Side-chain swaps in a minibinder directed at a GIY-YIG domain protein

The starting design was a 68-residue minibinder that lay against its target, a GIY-YIG domain-containing protein from Candidatus Curtissbacteria, through an N-terminal loop and two helices. All structures and effects described here were computed, not measured in experiments.

Target sequence: MEGEVSNVPPVEKTTAAKKSRFISRVPQAVRTLIRRSSKKEGVNDKQEIFYYGTPFDFQGLPKIGDGEGWGAGIYLTKSRNYAESYARGGESYRQHIAAEAKGKPRNPQLIKITVAGQANIVNLEIPTPKELENAILEKLNEAERTSFLKRYSAFGSNTEAFKNALAQTVPAERYVAMLREAGIDGFRDLTRDEIAILNPAVLKRVGTEKLTGFEN

Starting binder sequence: MKRLFTFDELERILRKYVEDFRIFLRDDGTITVIVENPKDLDREIFEEYLSRKVKTSGRKLNLIFRNR

Folding the sequences together gives this model.
């Protein structure tokens, strides 16, 4: 049983056409398909390994970061190369690493993490699930809703546009709380093999790989 | 760890929304993006979006739309 909010305006801005040619149109069944690949309990069921690159010794799981312009979350990637570049402090990350390196010995490593098969992970490429749209619009006040809808319509109607608009409308802490209350554990970006996790309880650290051969 | 903005990321984002663009890094560290024939894209909203992403690297962004 779910409550319906009769005063929630439909999010019917029709900018989706600009993005639908490049993003697979995915009915309700695609959410099931992703969960099915994560929920399949067969013999030899493979869990996807995600990487978290870090230049320092690191215990446990990453914490949810504010994400600045990307949206709050724990960002993991299936791209070993991308994670390794981050861990080694490549050119694009030099300034960030230098600021964090103060007083810390470097120990570049990849943290290997799996995501629970029952986690509710929404693909950024699909149309935003109506239940998610309604749940979030219901939680926004009038000013927030106006700001959110302006941004959301500008980028289309897919889940990526939704995530970006919400992240730019409310503070990081509220962004996480609203999405978790709506039952969302994270978002998946299939074009980048990346996942942003909102609920650390769905993560399990399964290994660590120390990196050698970096330019000492 | 924070997700950091890179020029590869900027290029990937731009390719999602526009077909013809150039990215310049100025001496003061400011990124200038010139987009040709942006069609329906709202410059102010897109600039705000890109600026927030670029801020994770400590840079400013200037977005220029041109029609030819």
């Amino acid at each position: 049983m779910e409550g319906e909010v009769s005063n929630v305006p439909p999010v019917e801005k029709t900018t989706a056409a600009k993005k639908s040619r490049f993003i697979s149109r995915v009915p309700q069944a695609v959410r099931t398909l992703i969960r099915r690949s994560s929920k399949k309990e067969g013999v030899n069921d493979k869990q996807e390994i995600f990487y978290y690159g870090t230049p320092f010794d690191f215990q446990g799981l990453p914490k949810i970061g504010d994400g600045e312009g990307w949206g709050a979350g724990i960002y993991l990637t299936k791209s070993r190369n991308y994670a390794e570049s981050y861990a080694r402090g490549g050119e694009s990350y030099r300034q960030h690493i230098a600021a964090e390196a103060k007083g810390k010995p470097r120990n570049p490593q990849l943290i290997k993490i799996t995501v629970a098969g029952q986690a509710n992970i929404v693909n950024l490429e699909i149309p935003t699930p109506k239940e998610l749209e309604n749940a979030i619009l219901e939680k926004l006040n009038e000013a927030e809703r106006t700001s959110f809808l302006k941004r959301y319509s500008a980028f289309g109607s897919n889940t990526e546009a939704f995530k970006n608009a919400l992240a730019q409308t409310v503070p990081a802490e509220r962004y996480v709380a609203m999405l978790r209350e709506a039952g969302i554990d994270g978002f998946r970006d299939l074009t980048r093999d990346e996942i942003a996790i909102l609920n650390p309880a769905v993560l399990k650290r399964v290994g660590t790989e120390k990196l050698t051969g970096f330019e000492n | 760890m924070k997700r950091l903005f890179t020029f590869d990321e900027l290029e990937r984002i731009l390719r999602k929304y526009v077909e013809d663009f150039r990215i310049f890094l100025r001496d003061d560290g400011t990124i200038t993006v010139i987009v040709e024939n942006p069609k329906d894209l709202d410059r102010e909203i897109f600039e705000e979006y890109l600026s927030r992403k670029v801020k994770t690297s400590g840079r400013k962004l200037n977005l220029i739309f041109r029609n030819r």

The binder's loop ran along the target's Tyr86, Tyr93 and His96. Its first helix faced the target's Trp70 and Arg192, and its second covered Phe155 and reached the loop at Glu68 and Gly69. Each trial altered the best design so far, called the parent. Below, swapped residues belong to the binder and their contact partners to the target.

Trial 1 combined Arg3→Lys and Lys53→His. Arg3 had lain against Trp70 and Tyr75 and formed a salt bridge with Glu194, close to the like-charged Arg192. Lys53 had rested on Gly69 and Trp70, hydrogen bonding to the Gly69 backbone. Predicted affinity was higher, and this design became the parent. Lys3 kept the salt bridge and added a hydrogen bond to Tyr82, while His53 kept the packing but not the hydrogen bond. The binder also shifted, pairing its Met1 backbone with the target's Tyr75. The new bonds may have helped, but neither swap could be credited alone.

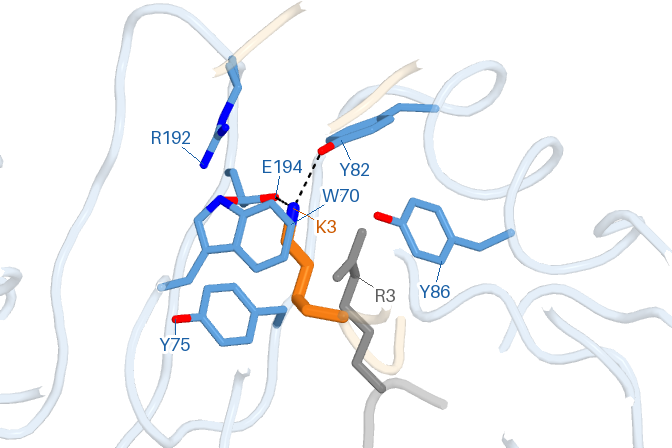
Arg3→Lys near target Trp70, Tyr75, Tyr82, Arg192 and Glu194, with the old side chain gray, the new one orange and target residues blue. Here and below, any dashes link polar atoms that lie close in one sampled model; only those that persist from model to model count as bonds in the text.

Trial 2 made the swaps Arg15→Ser, Arg52→Lys and His53→Leu. Arg15 had no lasting partner, Arg52 leaned on Gln168, and His53 lay over Gly69 and Trp70. The set was predicted to be deleterious and was dropped. Ser15 made no stable contact, Lys52 hydrogen bonded to Gln168, and Leu53 packed where histidine had. The binder's Met1, however, lost its pairing with Tyr75, so the cost may have come from repositioning.

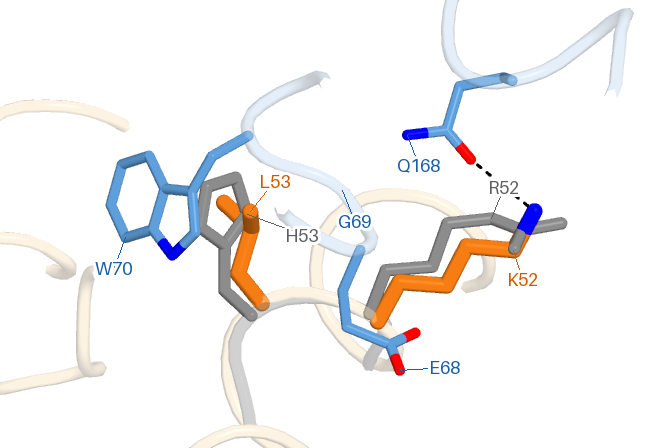
Arg52→Lys and His53→Leu beside target Gly69, Trp70 and Gln168.

In trial 3, Ile13→Ser replaced a hydrophobic side chain that packed against Trp70. The swap was predicted to be neutral, and the parent stayed. Ser13 hydrogen bonded to Trp70 and Arg192, perhaps making up for the lost packing.

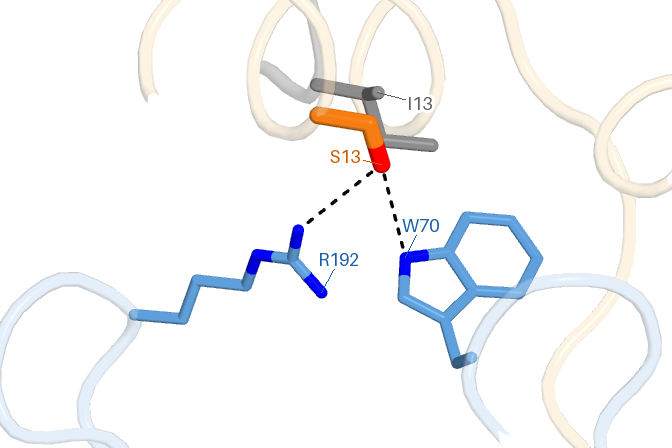
Ile13→Ser with target Trp70 and Arg192.

Trial 4 paired Lys16→Tyr with Asp27→Glu. Lys16 formed salt bridges with Glu160 and Asp189, whereas Asp27 had no regular contact. Predicted affinity was much lower, and both swaps were discarded. The binder could not be placed reliably, so no new contacts could be read. Removing a positive charge from between acidic residues was the likelier cause, although it was not tested separately.

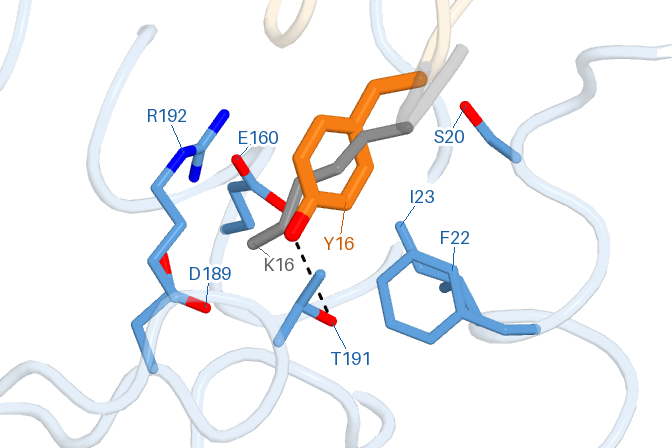
Lys16→Tyr near target Glu160, Asp189, Thr191 and Arg192.

Trial 5 tested Phe24→Met at a strand position with no steady hold on the target. Predicted affinity was essentially unchanged, and the swap was not kept. Met24 only grazed the target's Lys13, consistent with a position outside the main interface.

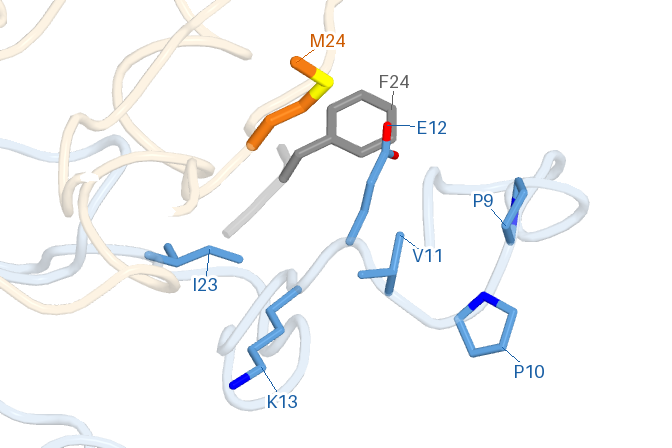
Phe24→Met near target Val11, Glu12 and Lys13.

Thr56→Ser and Asn67→Asp came together in trial 6. Thr56 packed against Glu68 and His96, hydrogen bonding to the former and, through its backbone, to the latter. Asn67 lacked a stable partner. The pair was predicted to be neutral and was left behind. Ser56 retained only the backbone bond to His96, and Asp67 found no partner, suggesting that threonine's additional contacts were worth little here.

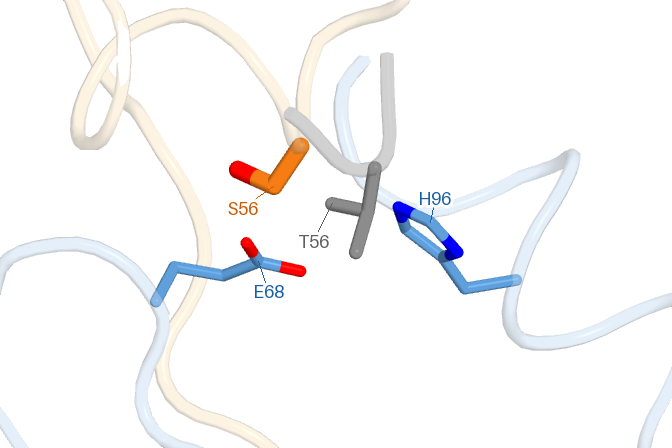
Thr56→Ser with target Glu68 and His96.

Trial 7 introduced Glu9→Asp and Tyr49→Phe. Glu9 lay against Trp70, hydrogen bonded to Tyr82 and Tyr86, and formed a salt bridge with Arg192. Tyr49 packed on Phe155, Asn164 and Gln168 and hydrogen bonded to Asn164. These swaps were predicted to be strongly deleterious and were rejected. No dependable arrangement of the complex emerged. Aspartate is one methylene shorter than glutamate, and phenylalanine lacks tyrosine's hydroxyl, so either conservative change could have broken polar contacts.

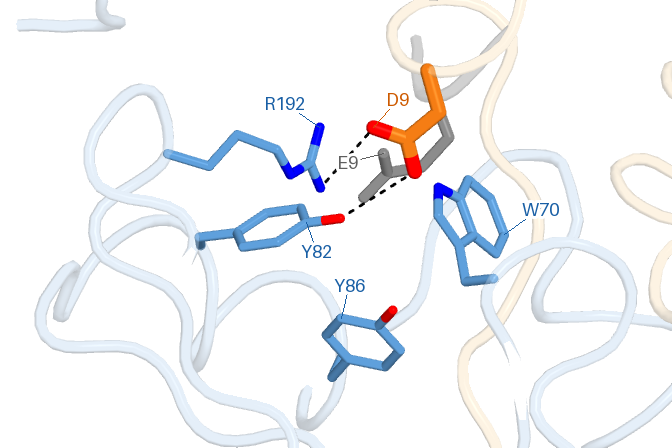
Glu9→Asp among target Trp70, Tyr82, Tyr86 and Arg192.

In trial 8, Lys2→Val replaced a residue that formed a salt bridge with Glu100 and a backbone hydrogen bond to Tyr93. The parent was retained, as predicted affinity stayed about the same. Val2 preserved the backbone bond and packed against Ile97, apparently a fair exchange for the salt bridge.

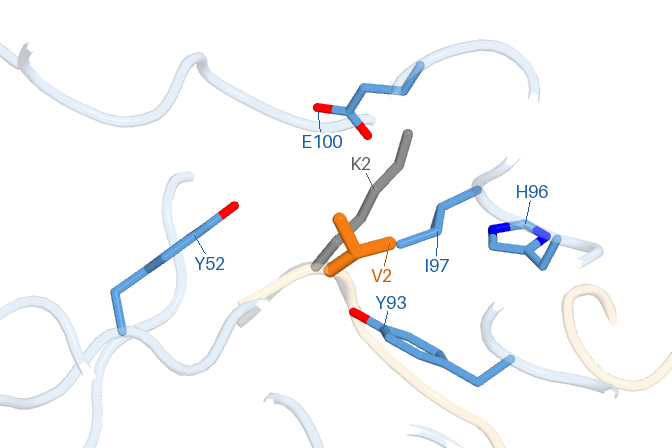
Lys2→Val near target Tyr93, Ile97 and Glu100.

Trial 9 combined Arg12→Tyr, Thr56→Ser and Arg59→Tyr. Arg12 only brushed Tyr82 and Arg192, Thr56 held Glu68 and His96, and Arg59 had no settled contact. Together they were predicted to be beneficial, and all three were carried forward. Tyr12 packed against Trp70 and Arg192, Ser56 hydrogen bonded to Glu68, and Tyr59 lightly touched Gln95. Tyr12 was a plausible contributor, since it put a ring against the target's arginine in place of a like charge, but this trial did not separate the swaps.

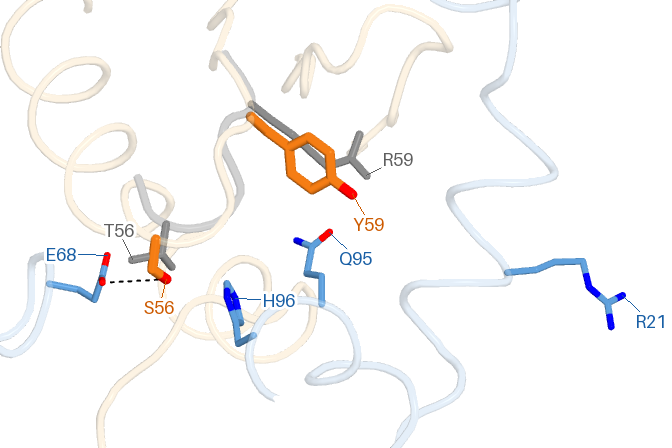
Thr56→Ser and Arg59→Tyr near target Glu68, Gln95 and His96.

Trial 10 made Leu4→Val and Asp20→Glu. Leu4 rested on His96, and Asp20 did not consistently touch the target. Predicted affinity was higher, making this the new parent. Val4 contacted Tyr93 as well as His96, while Glu20 remained unengaged. The compact, branched valine may have fitted better among these rings, though a role for Glu20 could not be excluded.

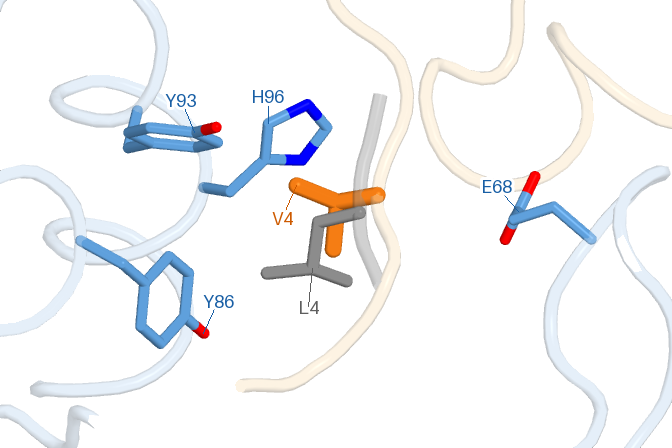
Leu4→Val with target Tyr86, Tyr93 and His96.

In trial 11, Phe5→Leu altered a residue that made only glancing contact with His96. Predicted affinity was far lower, so phenylalanine stayed. Leu5 packed against Trp70, but the binder moved, and its Lys3, Thr6 and Arg52 lost contacts with the target's Gly67, Ser92 and Gly69, respectively. The phenyl ring may have supported the binder's own loop, a role that target contacts would not reveal.

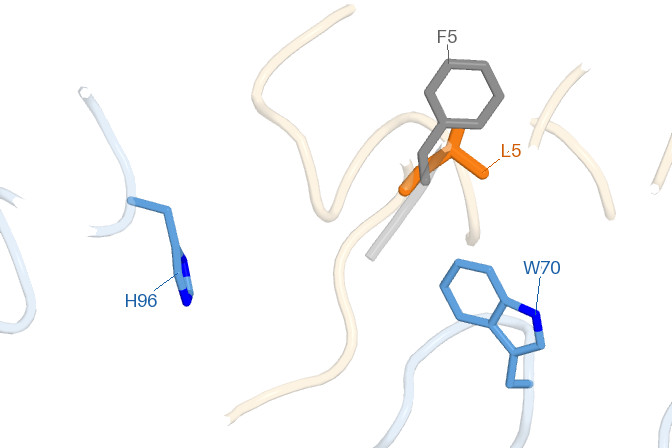
Phe5→Leu with target Trp70 and His96.

Trial 12 joined Phe5→Leu to Ile45→Val. Phe5 skimmed His96, and Ile45 lay against Lys150, Arg151, Ala154 and Phe155. The combination was predicted to be strongly deleterious and was not adopted. Leu5 again met Trp70, while Val45 kept isoleucine's partners. Because Leu5 alone had produced a large predicted loss, little could be concluded about valine.

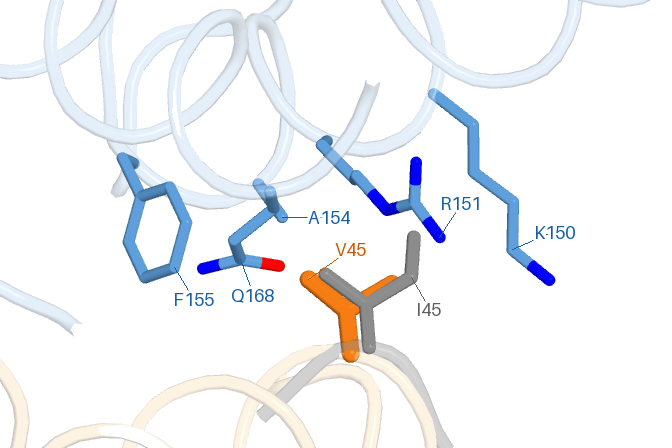
Ile45→Val against target Lys150, Arg151, Ala154 and Phe155.

Trial 13 tested Leu10→Gly at a first-helix position without a stable target contact. The swap was predicted to be beneficial and passed into the parent. Gly10 had no partner either, but the binder resettled, with its Val4 packing on and backbone bonding to Tyr86, its Met1 reaching Leu76, and some other contacts lapsing. Glycine usually destabilizes helices, and local contacts did not explain the gain, which was presumably indirect.

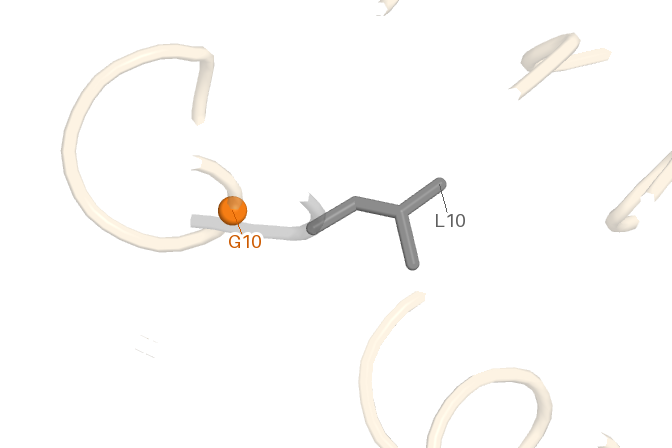
Leu10→Gly, with no target residue near enough to be drawn.

In trial 14, Tyr12→Gln replaced a ring that now lay across Asp189, Thr191 and Arg192 and hydrogen bonded to Asp189. Predicted affinity was much lower, and tyrosine was kept. Gln12 touched and hydrogen bonded to Arg192 alone, and the binder's Glu9 lost its packing on Tyr86. Glutamine probably lacked the breadth and reach to span this patch.

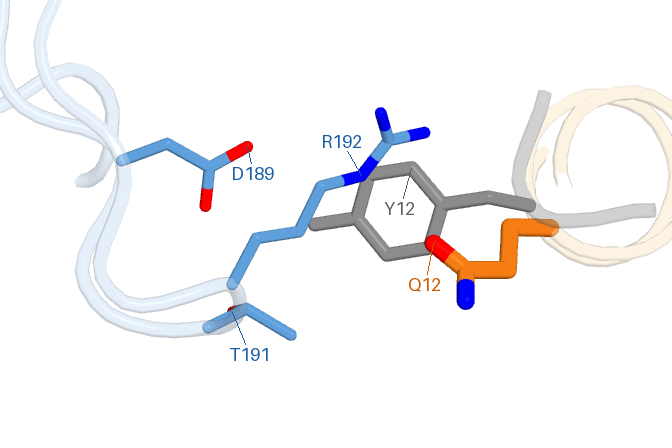
Tyr12→Gln with target Asp189, Thr191 and Arg192.

Trial 15 revisited Arg52→Lys and His53→Leu. In this parent, Arg52 packed on Gln168 and hydrogen bonded to the Ala167 backbone, while His53 both packed and hydrogen bonded at the Gly69–Trp70 loop. The pair was predicted to be highly deleterious and was set aside. Lys52 moved to Gly69, and Leu53 kept the packing but could offer no side-chain hydrogen bond. As in trial 2, the binder's Met1 lost its pairing with Tyr75, suggesting that one or both original residues helped position the binder.

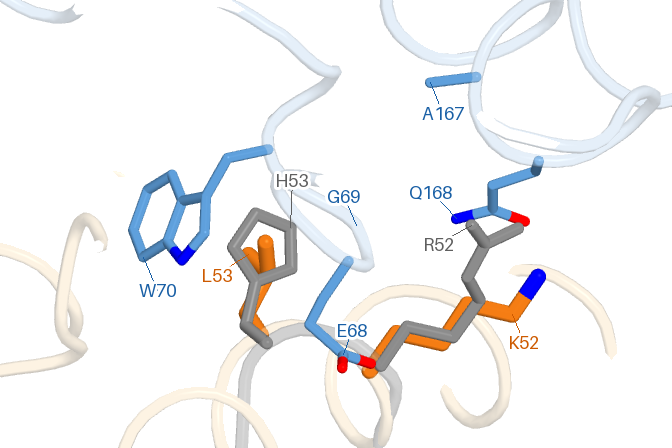
Arg52→Lys and His53→Leu near target Gly69, Trp70, Ala167 and Gln168.

The best design overall came from trial 13. It carried Arg3→Lys, Leu4→Val, Leu10→Gly, Arg12→Tyr, Asp20→Glu, Lys53→His, Thr56→Ser and Arg59→Tyr. Its interface was modelled with confidence, and its predicted affinity was far higher than that of the starting design.

Final binder sequence: MKKVFTFDEGEYILRKYVEEFRIFLRDDGTITVIVENPKDLDREIFEEYLSRHVKSSGYKLNLIFRNR

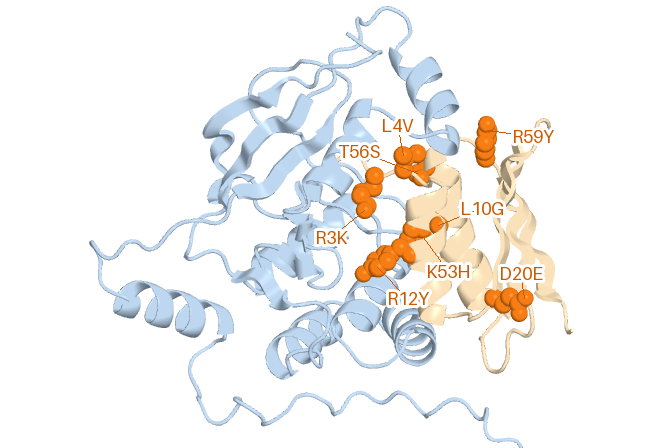
The final complex, with the target pale blue, the binder pale orange and side chains that differ from the start as orange spheres.

The predictions favored a binder that surrounded the target's Trp70 and its neighbors with both packing and polar contacts. In the binder's loop, they favored Lys3 reaching the target's Glu194 and Tyr82, a compact hydrophobic Val4 against Tyr86, Tyr93 and His96, and a retained Phe5. In the first helix, they favored a long acidic Glu9 meeting the target's Tyr82, Tyr86 and Arg192, an aromatic Tyr12 spanning Asp189 to Arg192, a basic Lys16 facing Glu160, and, indirectly, Gly10. In the second, hydrophobic Ile45 and Tyr49 covered the target's Phe155, while Tyr49, Arg52 and His53 supplied hydrogen bonds to Asn164, Ala167 and the Gly69–Trp70 loop, respectively. Binder positions 2, 13, 24 and 56 tolerated the alternatives tried.

The clearest predicted liabilities were leucine at binder position 5 and glutamine at 12. With the caution due to swaps tested only in groups, the predictions also argued against removing the charge at 16, shortening Glu9, stripping the hydroxyl from Tyr49, or replacing Arg52 and His53 with lysine and leucine.